Designing a nanobody against a fungal Ecp2 domain protein

The target is an Ecp2 effector domain-containing protein from the fungal order Pleosporales, and the sequence used here may be just one domain of it.

Target sequence: MRGLSLTRTTTTLLLALGAGLATGDDTVTSGRIKVQLFAAPGYLSEVSVDAYNNVCLSLDNNLIDGLVQSILVGGHDVATVLQRNDSWNCRFYDNYDCEGDMDTYLTVPDGVNNLGSYGWATRIHGLRCRNFDLGDD

The binder is a 117-residue nanobody, starting from this sequence: QLQLVESGGGLVQAGGSMRLSCAASGFSSNAIIGWHRQAPGKQRELVAKILLDIKEYDDSVKGRFTISRDNTKNTVYLQMNSLKVEDTAVYYCAALDPELEDSKQYWGQGTQVTVSS

The site on the target combines a strand, Glu46 to Ser48, with the loop residues Ala39, Ser45 and Asn61 to Leu67. Numbering runs sequentially along each chain and follows no antibody scheme. All structures and binding changes here are computed predictions, not observations. Each round tests a variant against the current lead, the best design so far.

Round 1. If Pro98Asn is adopted, is it worth keeping? Prediction: No, binding declines. Pro98, in the binder's CDR3 loop, rests against the target's Ser45 and Glu46. The variant cannot be placed reliably, so its contacts are unknown, but a polar amide may be a poor substitute for proline's nonpolar ring.

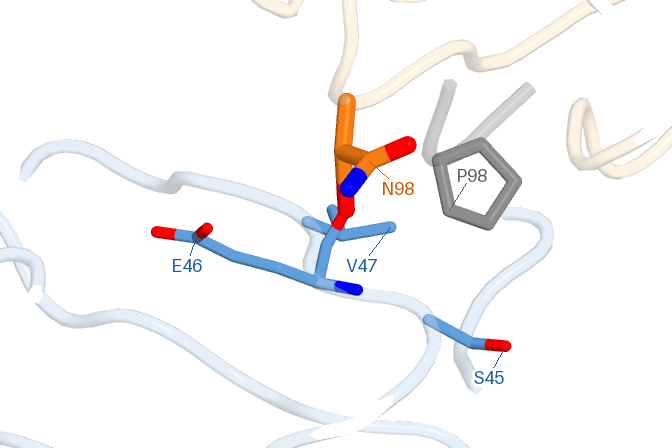
Pro98Asn, with the old side chain in gray, the new one in orange and the target's Ser45, Glu46 and Val47 in blue. Here and below, any dashes link polar atoms that lie close in one sampled model; the text goes by what most predictions agree on, which may be fewer bonds.

Round 2. How does binding shift, if at all, with Leu96Phe? Prediction: It shifts sharply downward. Leu96 in CDR3 nestles against the target's Val47 and Leu63. Phenylalanine is also hydrophobic, yet no dependable complex emerges, which suggests its larger, flat ring does not fit.

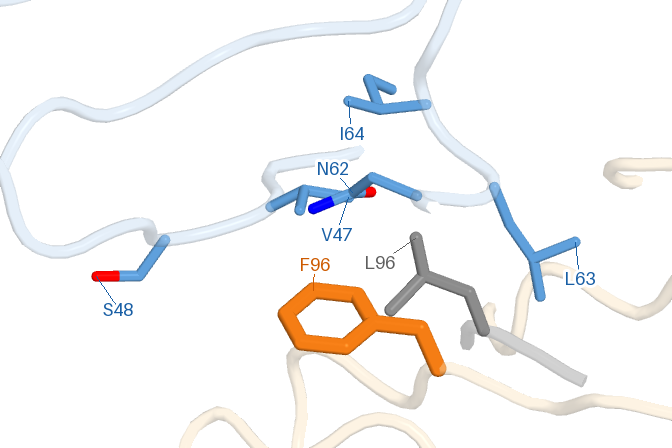
Leu96Phe beside the target's Val47, Leu63 and Ile64.

Round 3. What is the net effect of Ile33Val + Gln105Ile? Prediction: A large net loss in binding. Ile33 in CDR1 only grazes the target's Leu63. Gln105 in CDR3 hydrogen-bonds to the target backbone at Asn61 and Leu63 and lies against Asn62 and Leu63. An isoleucine side chain cannot form such bonds, a plausible cause, though the variant's placement is uncertain and either mutation could contribute.

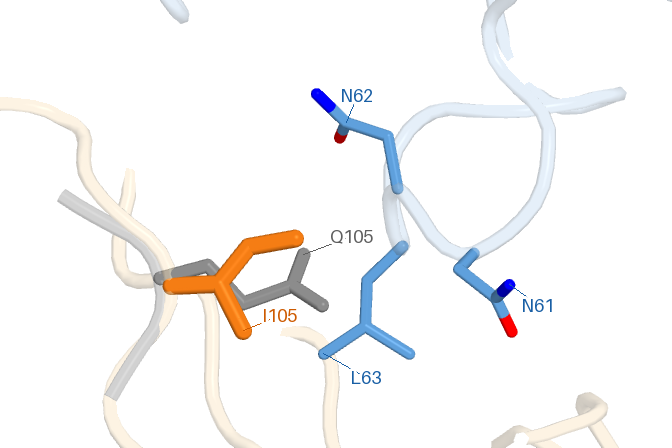
Gln105Ile, overlaid on the earlier design's pose, near the target's Asn61, Asn62 and Leu63.

Round 4. Does Ile32Leu help or harm binding? Prediction: It harms. Ile32 in CDR1 meets a hydrophobic patch formed by the target's Leu63, Ile64 and Leu67. The new contacts are unresolved, but leucine has the same size and different branching, so shape probably matters here.

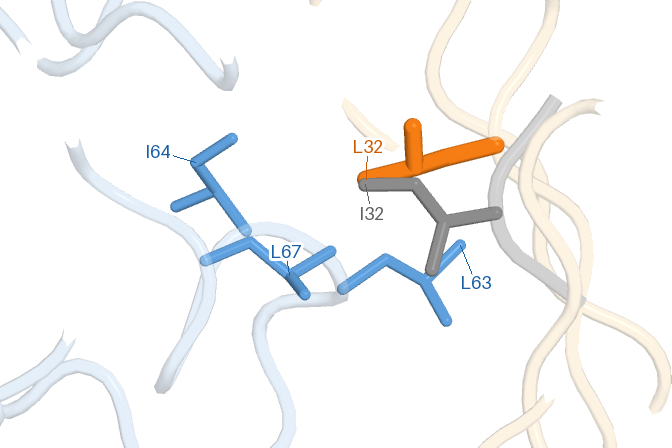
Ile32Leu with the target's Leu63, Ile64 and Leu67.

Round 5. Is Gly34Ala + Gln105Met worth keeping? Prediction: No, binding declines steeply. Gly34 in CDR1 just brushes the target's Leu63, and alanine adds a methyl group there. Methionine has roughly the reach of the binder's Gln105 but lacks its hydrogen-bonding amide. With no trustworthy structure, crowding and lost backbone bonds both remain possible.

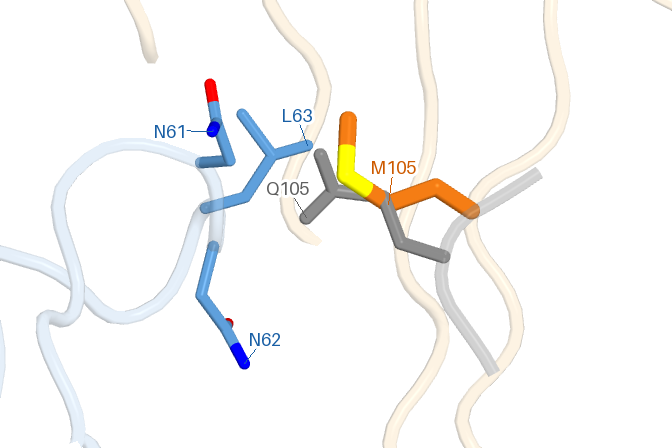
Gln105Met beside the target's Asn61, Asn62 and Leu63.

Round 6. How does binding shift with Ile32Tyr + Pro98Gln? Prediction: It shifts far downward. A bulky phenol replaces the isoleucine on the target's hydrophobic patch, and an amide replaces the proline beside the target's Ser45 and Glu46. Both could hurt, but the variant finds no convincing position and their effects cannot be separated.

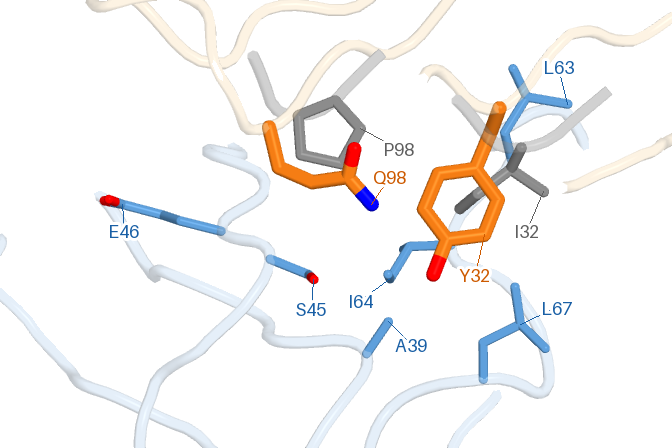
Ile32Tyr + Pro98Gln among the target's Ser45, Glu46, Leu63, Ile64 and Leu67.

Round 7. What is the net effect of Gln105Phe? Prediction: A large net loss in binding. This time the binder's Gln105 changes alone. The resulting geometry is unclear, but an aromatic ring cannot replace glutamine's hydrogen bonds to the target's Asn61 and Leu63, and extra hydrophobic bulk apparently does not compensate.

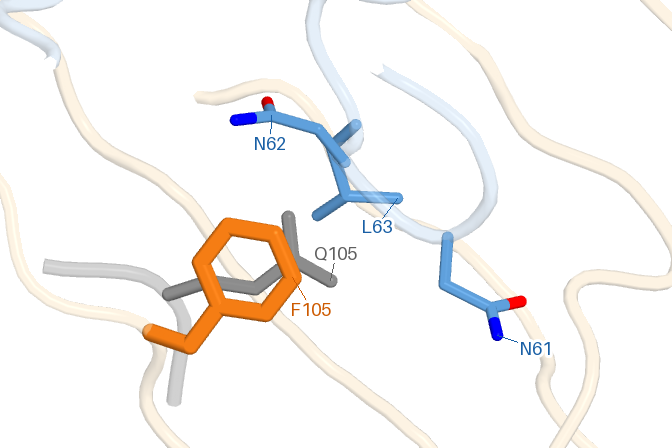
Gln105Phe next to the target's Asn61, Asn62 and Leu63.

Round 8. Does Ile32Asp + Ala94Ser help or harm binding? Prediction: It harms, severely. Ala94 in CDR3 has only a glancing contact with the target's Leu63, whereas the binder's Ile32 sits on the hydrophobic patch. Burying a charged aspartate there would be costly, although the variant gives no reliable complex and the serine may share the blame.

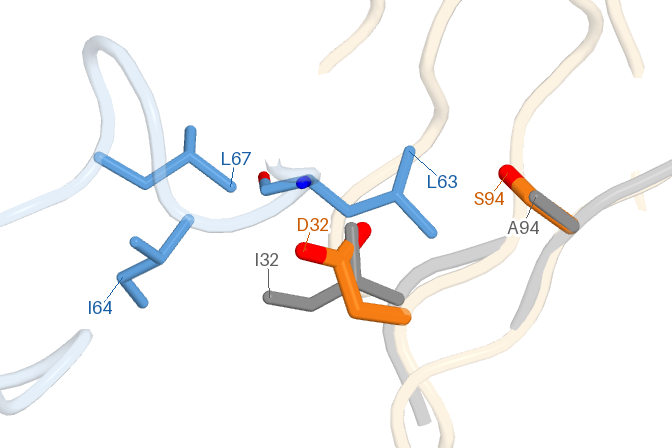
Ile32Asp + Ala94Ser, overlaid on the earlier design's pose, with the target's Leu63, Ile64 and Leu67.

Round 9. If Glu56Ile is adopted, is it worth keeping? Prediction: Yes, binding improves. Position 56 in CDR2 leans on the target's Leu67 both before and after. The partner is unchanged, so the gain likely comes from giving that leucine a hydrophobic neighbor in place of a charged one. This variant becomes the current lead.

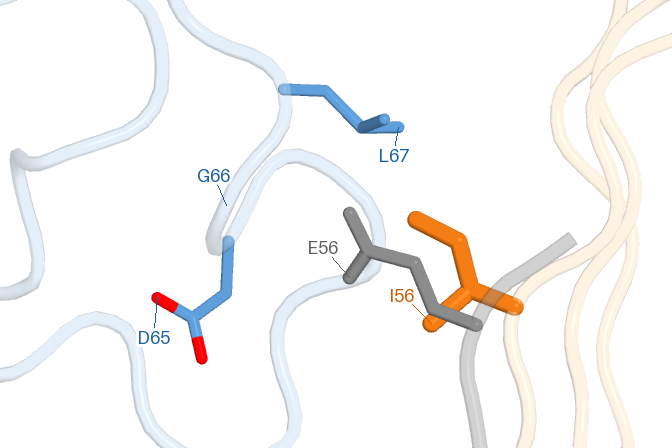
Glu56Ile beside the target's Asp65, Gly66 and Leu67.

Round 10. How does binding shift with Ile32Val? Prediction: It drops sharply. Valine keeps isoleucine's branching but is one carbon smaller. Its contacts cannot be established, but it may be too short to cover the target's Leu63, Ile64 and Leu67. Taken with the leucine variant, this suggests that both size and shape matter.

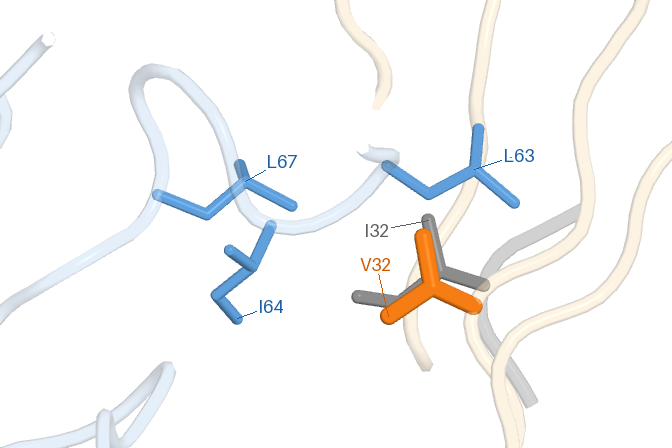
Ile32Val near the target's Leu63, Ile64 and Leu67.

Round 11. What is the net effect of Gln105Thr? Prediction: A net loss in binding. Threonine only skims the target's Leu63, and glutamine's bonds to the backbone disappear. The binder's framework residues His36 and Arg44 also lose their hold on the target's Asn61, although its Leu51 gains contact with the target's Leu67. Threonine is polar but seemingly lacks the reach.

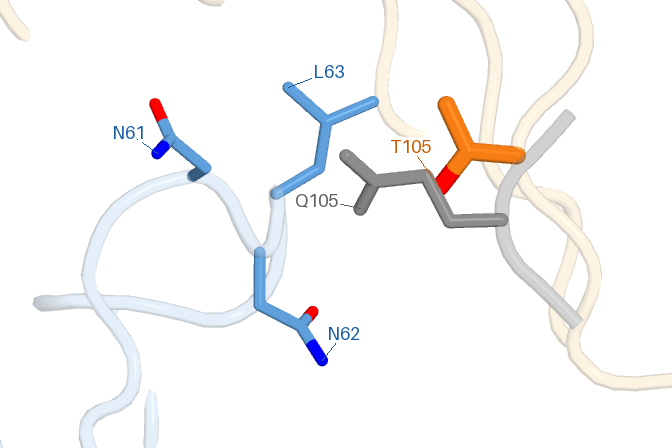
Gln105Thr with the target's Asn61, Asn62 and Leu63.

Round 12. Does Leu100Arg + Ser103Ala help or harm binding? Prediction: It harms. In the current lead's CDR3, Leu100 has no consistent target contact, while Ser103 lies against the target's Val47 and Ser48. The pair adds a charge and removes a hydroxyl, but without a credible new structure the contacts do not explain the loss.

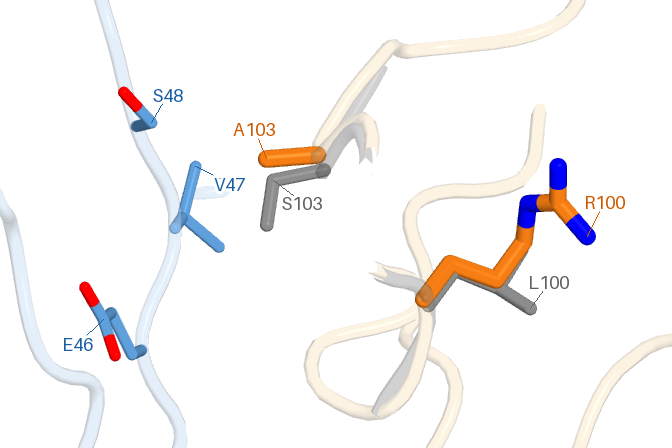
Leu100Arg + Ser103Ala with the target's Glu46, Val47 and Ser48.

Round 13. Is Pro98Phe worth keeping? Prediction: Yes, binding improves. Phenylalanine retains proline's contacts with the target's Ser45 and Glu46 and extends to Ala39, Val47 and Ile64. Covering these nonpolar side chains probably outweighs the contact lost between the binder's Lys49 and the target's Leu67. The current lead now carries Glu56Ile + Pro98Phe.

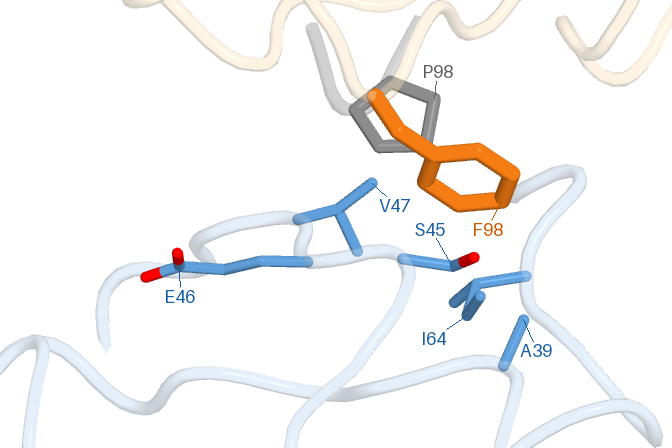
Pro98Phe among the target's Ala39, Ser45, Glu46, Val47 and Ile64.

Round 14. How does binding shift with Leu51Tyr + Phe98Leu? Prediction: It shifts upward. In the current lead, Leu51 of CDR2 scarcely reaches the target's Ala39 and Leu67, while the larger tyrosine settles against both. Leucine at binder position 98 keeps only the contact with the target's Ser45, which gains a hydrogen bond from the binder's Asn30. These gains may offset the lost ring, but neither mutation can be credited alone. Both join the current lead.

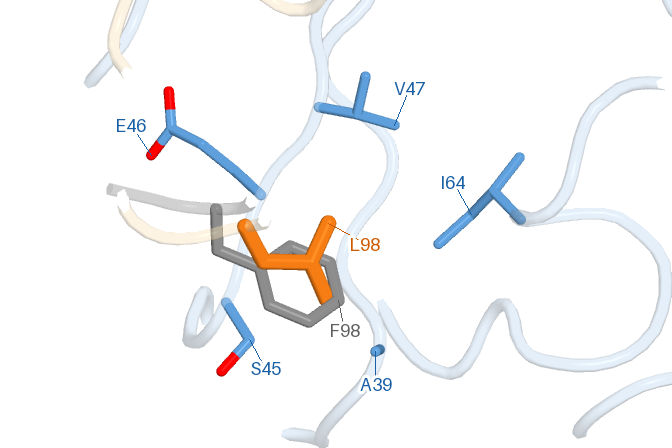
Phe98Leu with the target's Ala39, Ser45, Glu46, Val47 and Ile64.

Round 15. What is the net effect of Asn30Tyr + Leu98Asp? Prediction: A large net loss in binding. Both replaced residues contact the target's Ser45, Asn30 from CDR1 and Leu98 from CDR3. Tyrosine may break the hydrogen bond, and aspartate may be repelled by the target's Glu46, but the modelled complex is too uncertain to tell. The current lead stands.

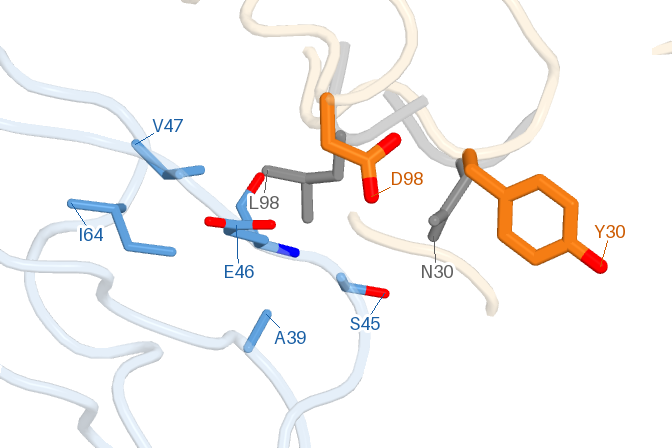
Asn30Tyr + Leu98Asp near the target's Ala39, Ser45 and Glu46.

The best design overall is the starting nanobody with Leu51Tyr + Glu56Ile + Pro98Leu. Its predicted binding is far better than the start's, and its interface is modelled with moderate confidence.

Final sequence: QLQLVESGGGLVQAGGSMRLSCAASGFSSNAIIGWHRQAPGKQRELVAKIYLDIKIYDDSVKGRFTISRDNTKNTVYLQMNSLKVEDTAVYYCAALDLELEDSKQYWGQGTQVTVSS

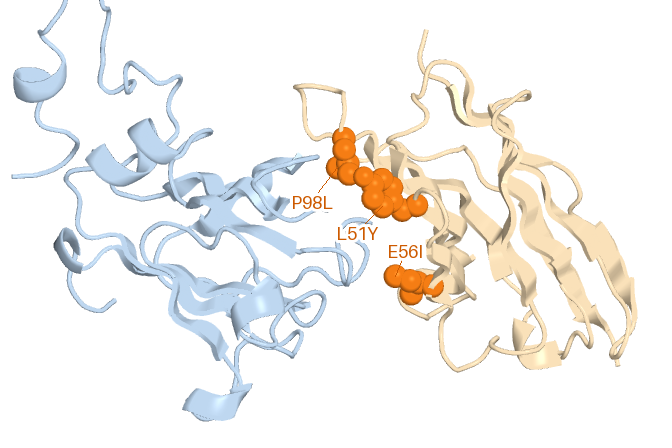
The final complex, with the target in pale blue, the binder in pale orange and side chains that differ from the start as orange spheres.

So what does this target want? The predictions favor closely fitted hydrophobic side chains over its Val47, Leu63, Ile64 and Leu67. On the binder, that means isoleucine at 32 and 56 and leucine at 96. Position 98 does best when nonpolar, either as phenylalanine or as leucine paired with Tyr51, which covers the target's Ala39 and Leu67.

Around that patch, the favored design supplies hydrogen bonds. The binder's Gln105, Arg44 and Lys49 engage the target loop from Asn61 to Asp65, while its Ser103 and Asn30 bond to the target's Ser48 and Ser45, respectively. Of these, only Gln105 is tested alone, and it appears to need both its length and its amide. The predictions argue against replacing Gln105 or Ile32, putting phenylalanine at 96, or making position 98 polar or acidic.